Walking through single swaps on an 80-residue minibinder against a DUF4180 domain protein

The target is a DUF4180 domain-containing protein from the Bacteroidota/Chlorobiota group, and the sequence used here may be just one domain of it.

Target sequence: MDVGIVHGADHAYVKGEAGHALVKNERDLIDLIGFCGEHHADRVLLFAENLPEKFFELSSGEAGMVLQKFANYRVKVAAVLPASLVRGKFGEFVCETNRGGQFRVFQSPDQAVQWLAAD

Starting minibinder: MTEEQLLKLVRKNPARMIRALEKLLEENGISGPKADLAISKVFAKAFGKVEDPKEVAIIVKLLDEKASKEIQEEIKEIMQ

The starting design puts two of its helices and the loop after them against the target. The surface it covers is mostly helical. One target stretch, from E26 to E38, mixes greasy residues (I30, I33), small ones (G34, G37) and charged ones (E26, R27, D31, E38). A second stretch supplies K69, N72 and Y73, and the loop residues D42 and R74 sit at the edge.

From the binder's helix 2, P14 packs against target G34 and E38, A15 and I18 cover I30, and I18 also reaches Y73. R19 forms a salt bridge with D31, and E22 forms one with K69. From helix 3, D36 also pairs with K69, S40 hydrogen-bonds to the backbone of N72, F43 packs on I33, G37 and Y73, and F47 packs on G37. In the binder's loop, K49 pairs with D42 and E51 with R74. Structures and outcomes alike are reasonable guesses from a prediction model; nothing here was measured.

Each mutant below is compared with the parent sequence, meaning the best design at that point.

The first mutant was A44Q, in helix 3 of the binder. A44 made only slight contact with target R74. Predicted binding was essentially unchanged, so the parent sequence stayed as it was. Q44 gained a hydrogen bond to the backbone of target N72 and packed on R74, while D36 and K49 lost some packing on K69 and R74. The likely reading is that the new polar contact and the lost packing roughly cancelled out.

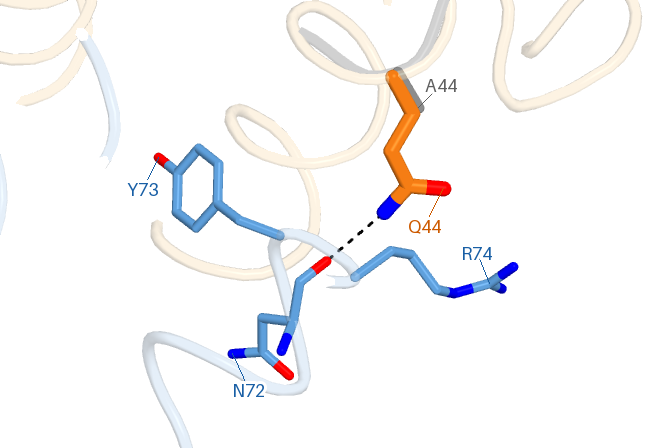
Close-up of A44Q, with the old side chain in gray, the new one in orange and target residues N72, Y73 and R74 in blue. Each close-up shows one of several predicted models, with close polar atoms joined by dashes; the text follows the consensus of the predictions, so the two can differ.

Next came I39G, also in helix 3. I39 sat at the margin of the interface, just reaching target Y73. The swap left predicted binding about where it was, and the parent sequence was kept. G39 still grazed Y73, and the only listed loss was K49's packing on R74. Since the original side chain did little at the interface, removing it probably had little to take away.

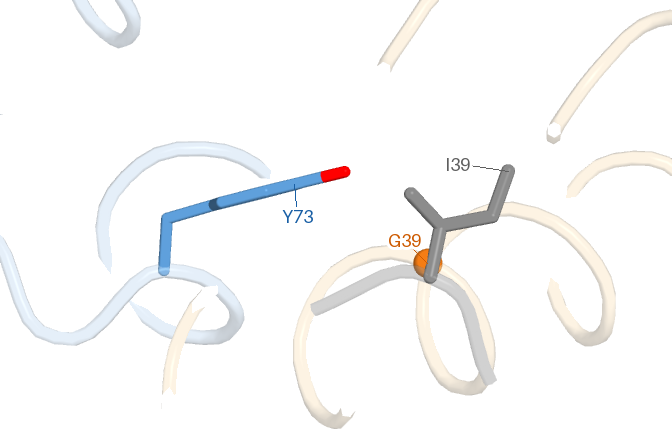
Close-up of I39G, showing target residue Y73.

The next mutant was R19N, in helix 2. R19 packed on target I30 and made a salt bridge with D31, although it also had a like charge nearby in R27. This swap is predicted to destabilize the complex strongly, and it was dropped. N19 only brushed R27 and I30, and the salt bridge was gone. Packing of A15 on I30 and of F43 on I33 disappeared as well. Asparagine is shorter and carries no charge, so it probably can't replace what arginine offers D31.

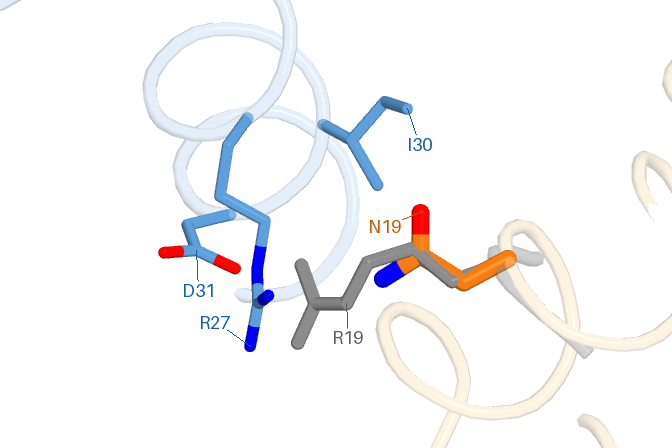
Close-up of R19N, showing target residues R27, I30 and D31.

E51A moved to the binder's loop, where E51 held a salt bridge with target R74. Predicted binding was reduced, and the parent sequence stood. A51 had no lasting contact with the target, and K49 lost its packing on R74. Alanine can't pair with a positive charge, so the missing salt bridge is the likeliest cause.

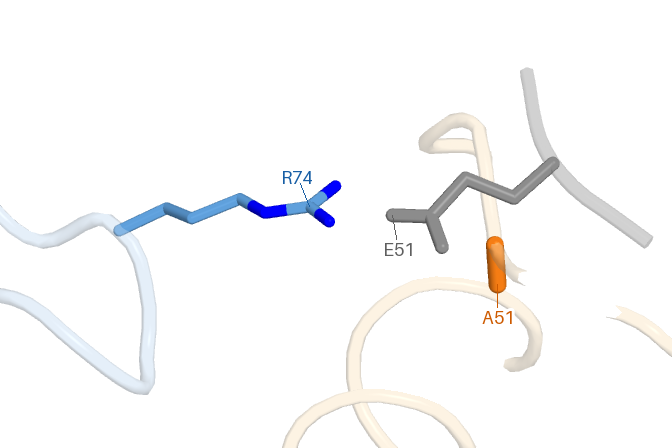
Close-up of E51A, showing target residue R74.

I39N returned to the helix 3 position that just reaches target Y73, this time with a polar side chain. The model saw no real difference from the parent sequence, which was kept. N39 touched Y73 as lightly as isoleucine had, and again only K49's packing on R74 went missing. With so little contact here, polarity probably matters less than it would in the middle of the interface.

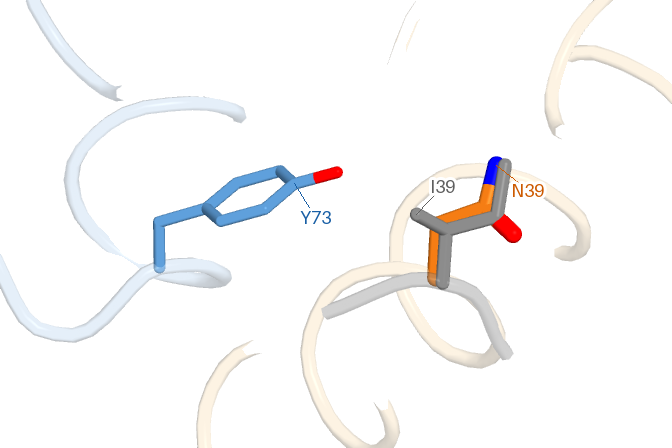
Close-up of I39N, showing target residue Y73.

The P14Y mutant changed the start of the helix 2 contact surface, where P14 packed on target G34 and E38. Predicted binding was strongly reduced, and the swap was not carried forward. Y14 packed on G34 and G37, but F43 lost its packing on both I33 and G37, and K49 lost R74. The bulky ring probably took up space on the glycine surface that F43 had been using.

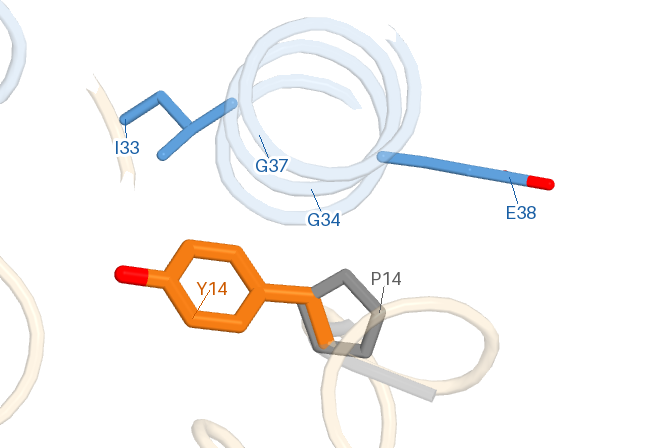
Close-up of P14Y, showing target residues I33, G34, G37 and E38.

R19I went back to the arginine that packs on target I30 and pairs with D31, replacing it with a greasy residue. It is predicted to destabilize the complex, though less severely than R19N did, so the arginine stayed. I19 packed well on R27 and I30 but had no charge to offer D31. Both swaps here lost the salt bridge, and the one that kept good packing fared less badly, which suggests that arginine's charge and its bulk both count.

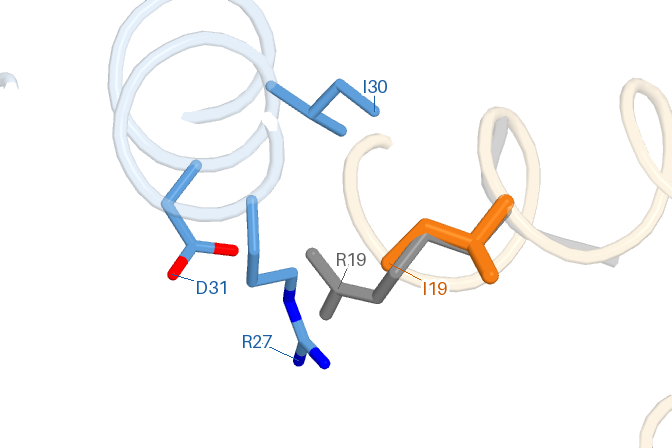
Close-up of R19I, showing target residues R27, I30 and D31.

F43Y was tried in the middle of helix 3, where F43 packed on target I33, G37 and Y73. Predicted binding was improved, and F43Y became part of the parent sequence. Y43 kept all three packing contacts and added hydrogen bonds to the backbone of I33 and G37. K49's packing on R74 was lost, evidently at no great cost. Tyrosine keeps the aromatic ring and adds a hydroxyl, which probably explains the gain.

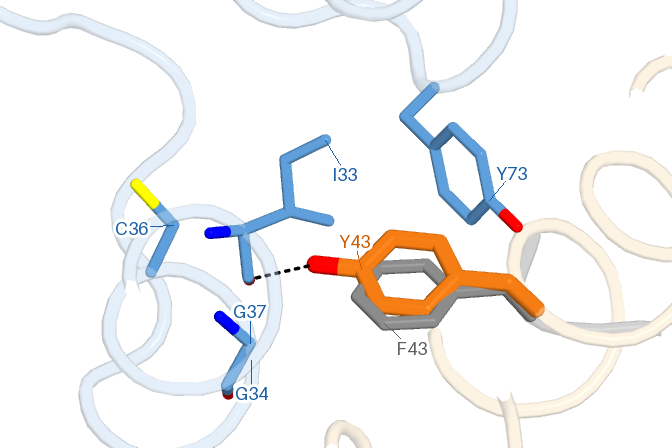
Close-up of F43Y, showing target residues I33, G34, C36, G37 and Y73.

Y43N tested the same position in the new parent sequence, where Y43 both packed on target I33, G37 and Y73 and hydrogen-bonded to the I33 and G37 backbone. The swap reduced predicted binding, so Y43 was retained. N43 still packed on Y73 but lost every contact with I33 and G37. Asparagine is polar but small and has no ring, so it probably can't fill the same space.

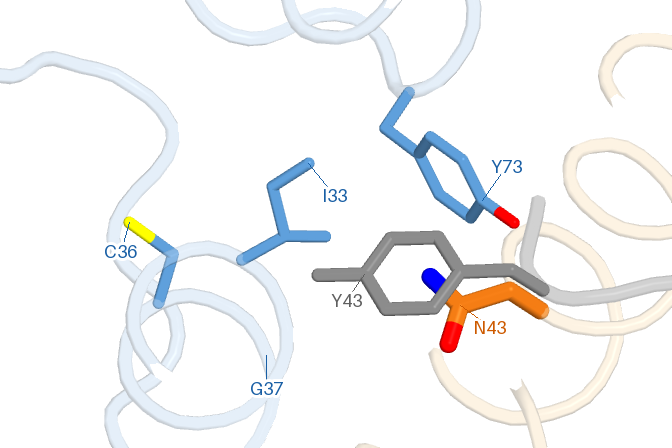
Close-up of Y43N, showing target residues I33, C36, G37 and Y73.

F47D came one helical turn further along, where F47 packed on target G37. The result was a predicted loss of binding, and the parent sequence did not change. D47 had no stable contact with the target. Y43 lost its hydrogen bonds to the backbone of I33 and G37 and its packing on I33, while binder R11 picked up a hydrogen bond to target H40. A small charged group is a poor stand-in for a large aromatic one against glycine, and the new R11 contact apparently didn't make up for it.

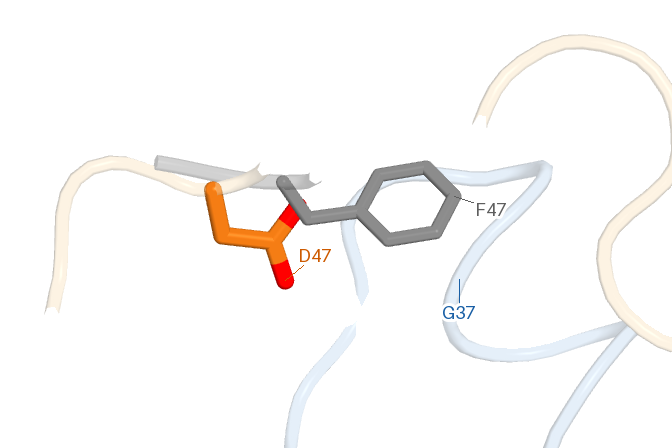
Close-up of F47D, showing target residue G37.

I18L swapped one greasy residue for another of the same size in helix 2, where I18 packed on target I30 and Y73. It is predicted to destabilize the complex strongly, and I18 was kept. L18 still packed on both I30 and Y73, and the only listed loss was A15's packing on I30. The contacts don't account for a drop this large. The different branching of leucine may fit less well, but that is a guess.

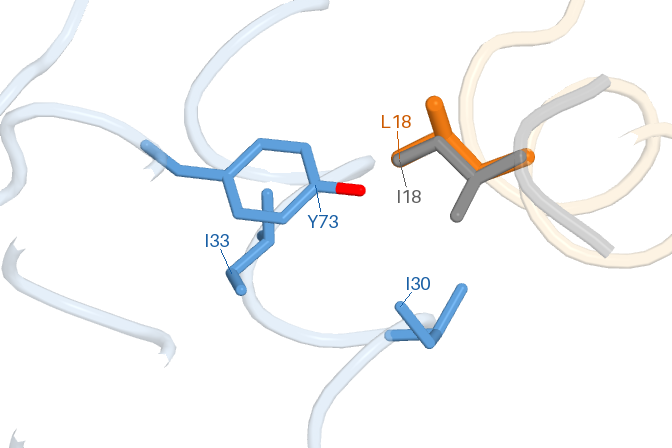
Close-up of I18L, showing target residues I30, I33 and Y73.

D36V changed the start of helix 3, where D36 formed a salt bridge with target K69. Predicted binding fell sharply, and the aspartate remained. The model could not settle on a trustworthy placement for this mutant, so its contacts can't be read. The plain inference is that valine has no charge to pair with the lysine.

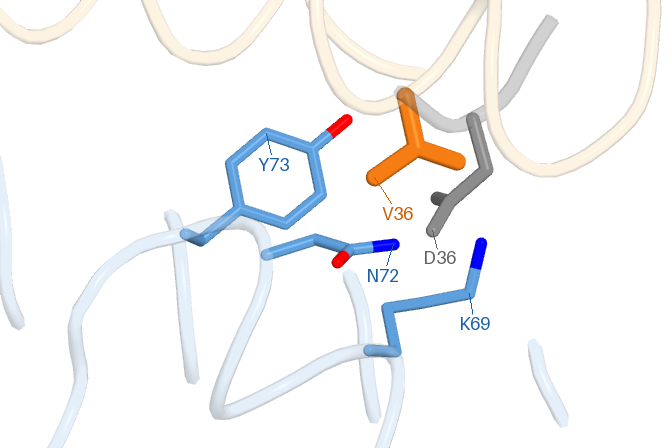
Close-up of D36V, showing target residues K69, N72 and Y73.

I39V was a third look at the marginal helix 3 position beside target Y73, now in the F43Y background. Predicted binding was improved, and I39V joined F43Y in the parent sequence. V39 touched Y73 just as lightly as I39 had, and no other contact was listed as changed. The contacts simply don't explain this gain.

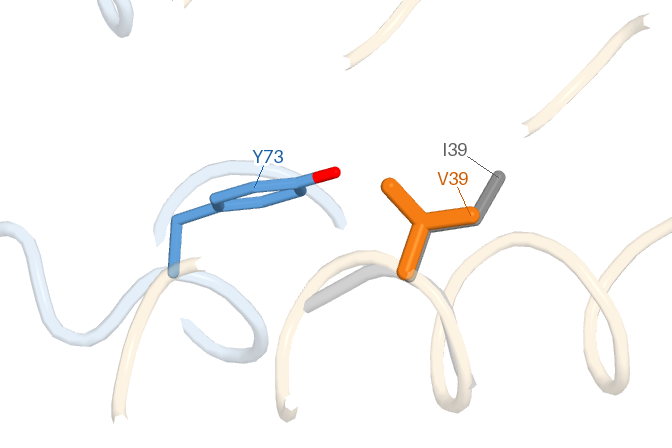
Close-up of I39V, showing target residue Y73.

Y43R put a positive charge where Y43 packed on target I33, G37 and Y73 and hydrogen-bonded to the I33 and G37 backbone. The swap is predicted to destabilize the complex strongly, and the tyrosine stayed. Here too the model gave no dependable placement, so there are no new contacts to discuss. Arginine is long and charged and lacks the aromatic ring, which probably makes it a poor match for a spot that is largely greasy.

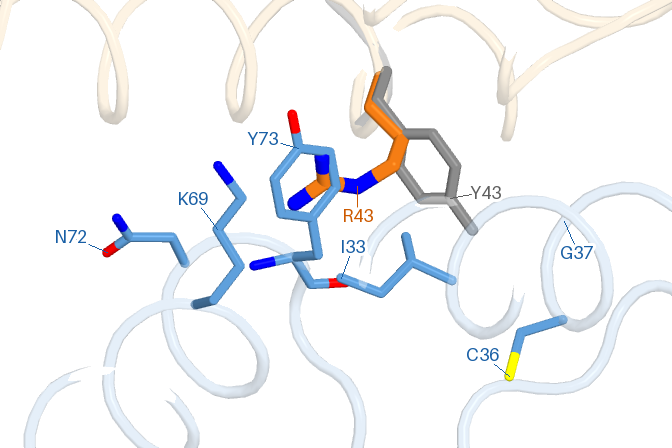
Close-up of Y43R, with the variant laid onto the earlier design's pose, showing target residues I33, C36, G37, K69, N72 and Y73.

K49A went to the loop, where K49 made a salt bridge with target D42. Predicted binding was much the same as before, and the parent sequence carried on. A49 had only a faint contact with R74, but nearby E51 now formed a salt bridge with that same R74. One salt bridge lost and another gained may have balanced out.

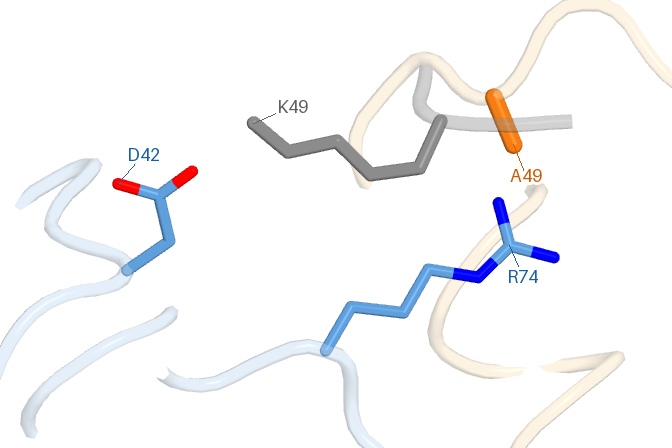
Close-up of K49A, showing target residues D42 and R74.

A15R placed a long charged side chain in helix 2, where A15 packed on target I30. Predicted binding was reduced, and the alanine was kept. R15 did find partners, with a salt bridge to E38 and packing on D31, but the contact with I30 was lost, both from this position and from R19. The new charge pair probably didn't repay the lost greasy packing.

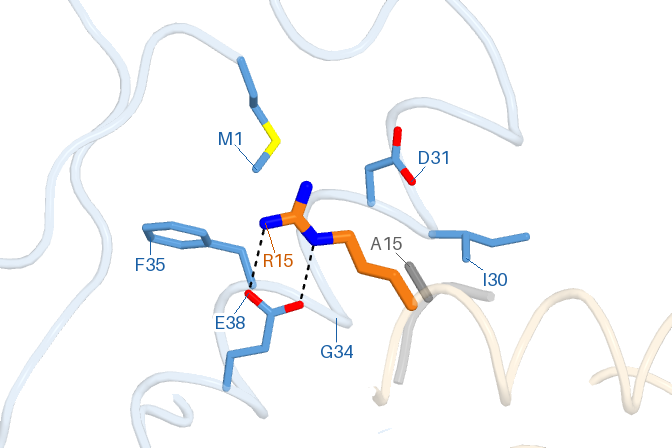
Close-up of A15R, showing target residues M1, I30, D31, G34, F35 and E38.

D36F revisited the aspartate that pairs with target K69 and also sits near the like charge of E26. Predicted binding was strongly reduced, so D36 stayed. F36 made only glancing contact with E26, K69, N72 and Y73. As with D36V, the swap removed the negative charge facing K69, and the larger greasy side chain found no good packing in exchange.

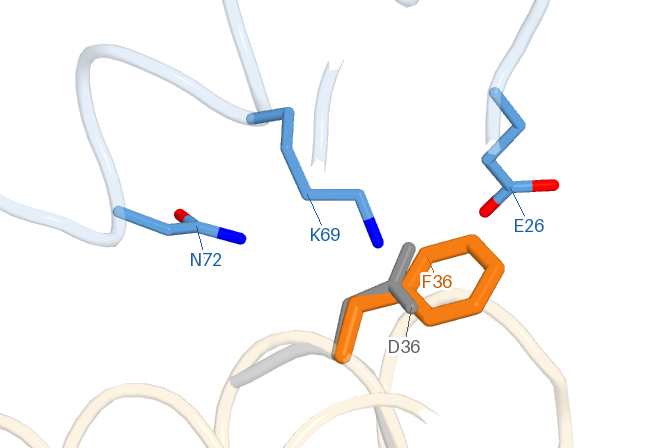
Close-up of D36F, showing target residues E26, K69 and N72.

K49D reversed the charge at the loop position that pairs with target D42. Once again predicted binding was unchanged to any meaningful degree, and the parent sequence was kept. D49 made no lasting contact with the target. Neither removing nor reversing the charge mattered much, so the K49 salt bridge probably contributes little, perhaps because it lies at the edge.

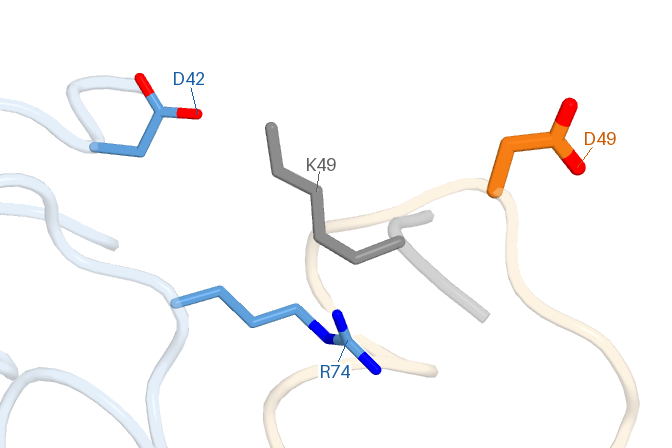
Close-up of K49D, showing target residues D42 and R74.

A15Y put an aromatic ring at the helix 2 position where A15 packed on target I30. It is predicted to destabilize the complex strongly, and the alanine held its place. Y15 gained a hydrogen bond to D31 and packed on D31 and G34, but R19 lost both its salt bridge with D31 and its packing on I30. The likely problem is size, with the large side chain displacing a neighbor that was already doing the job.

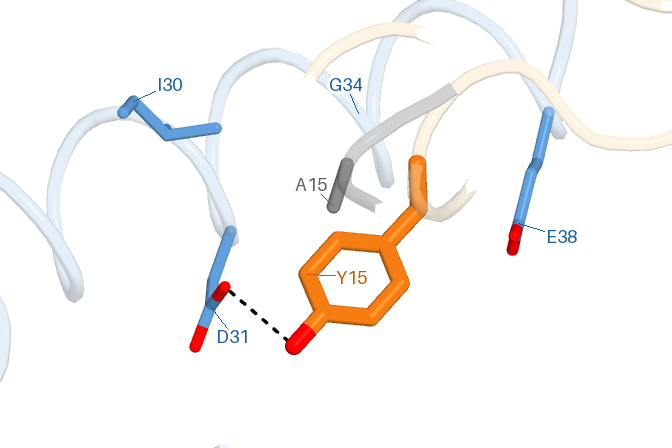
Close-up of A15Y, showing target residues I30, D31, G34 and E38.

The best design overall is therefore the starting sequence with F43Y/I39V. Its predicted binding is greatly improved over the start, and the model is confident in the interface.

Final design: MTEEQLLKLVRKNPARMIRALEKLLEENGISGPKADLAVSKVYAKAFGKVEDPKEVAIIVKLLDEKASKEIQEEIKEIMQ

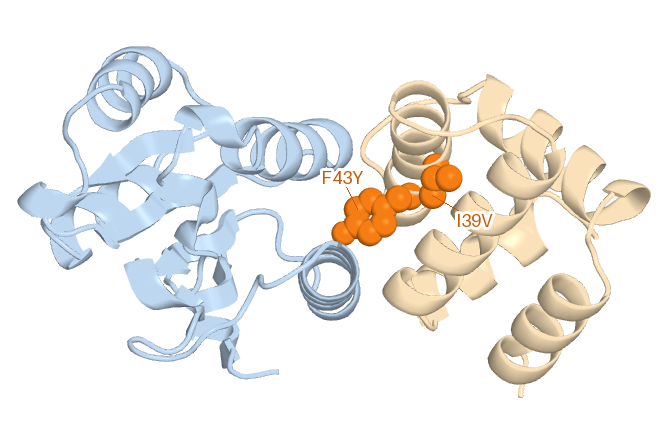
The whole final complex, with the target in pale blue, the binder in pale orange and the side chains that differ from the start as orange spheres.

So what does this target want from a binder, as far as the predictions go? They favor an aromatic residue with a hydroxyl at position 43, where tyrosine can pack on target I33, G37 and Y73 and also hydrogen-bond to the backbone. Phenylalanine is the weaker choice, and asparagine and arginine both did worse than tyrosine. Position 47 appears to want a large greasy side chain over G37, though only aspartate was tried against it.

On helix 2, keep position 15 small. Arginine and tyrosine both found new contacts there, yet both upset R19 and lowered predicted binding. Position 14 also seems a bad place for a bulky ring. Isoleucine is favored over leucine at 18, for reasons the contacts don't show. Position 19 wants a side chain that is both long and positively charged, to cover I30 and pair with D31.

At position 36, keep the negative charge facing K69, since both greasy replacements did badly. E22 also pairs with K69, and S40 hydrogen-bonds to the N72 backbone, but neither was tested, so keeping them is only a sensible default.

The edge is more forgiving. Position 49 tolerated alanine and aspartate, and 44 tolerated glutamine. Position 39 accepted glycine and asparagine in the starting background, with valine favored once F43Y was in place. E51 is less clear: losing it hurt in the starting design, where it paired with R74, but that salt bridge isn't seen in the final model. The general warning is that a new contact isn't automatically a gain, especially if a bulky or charged newcomer disturbs the packing around I30, I33 and G37.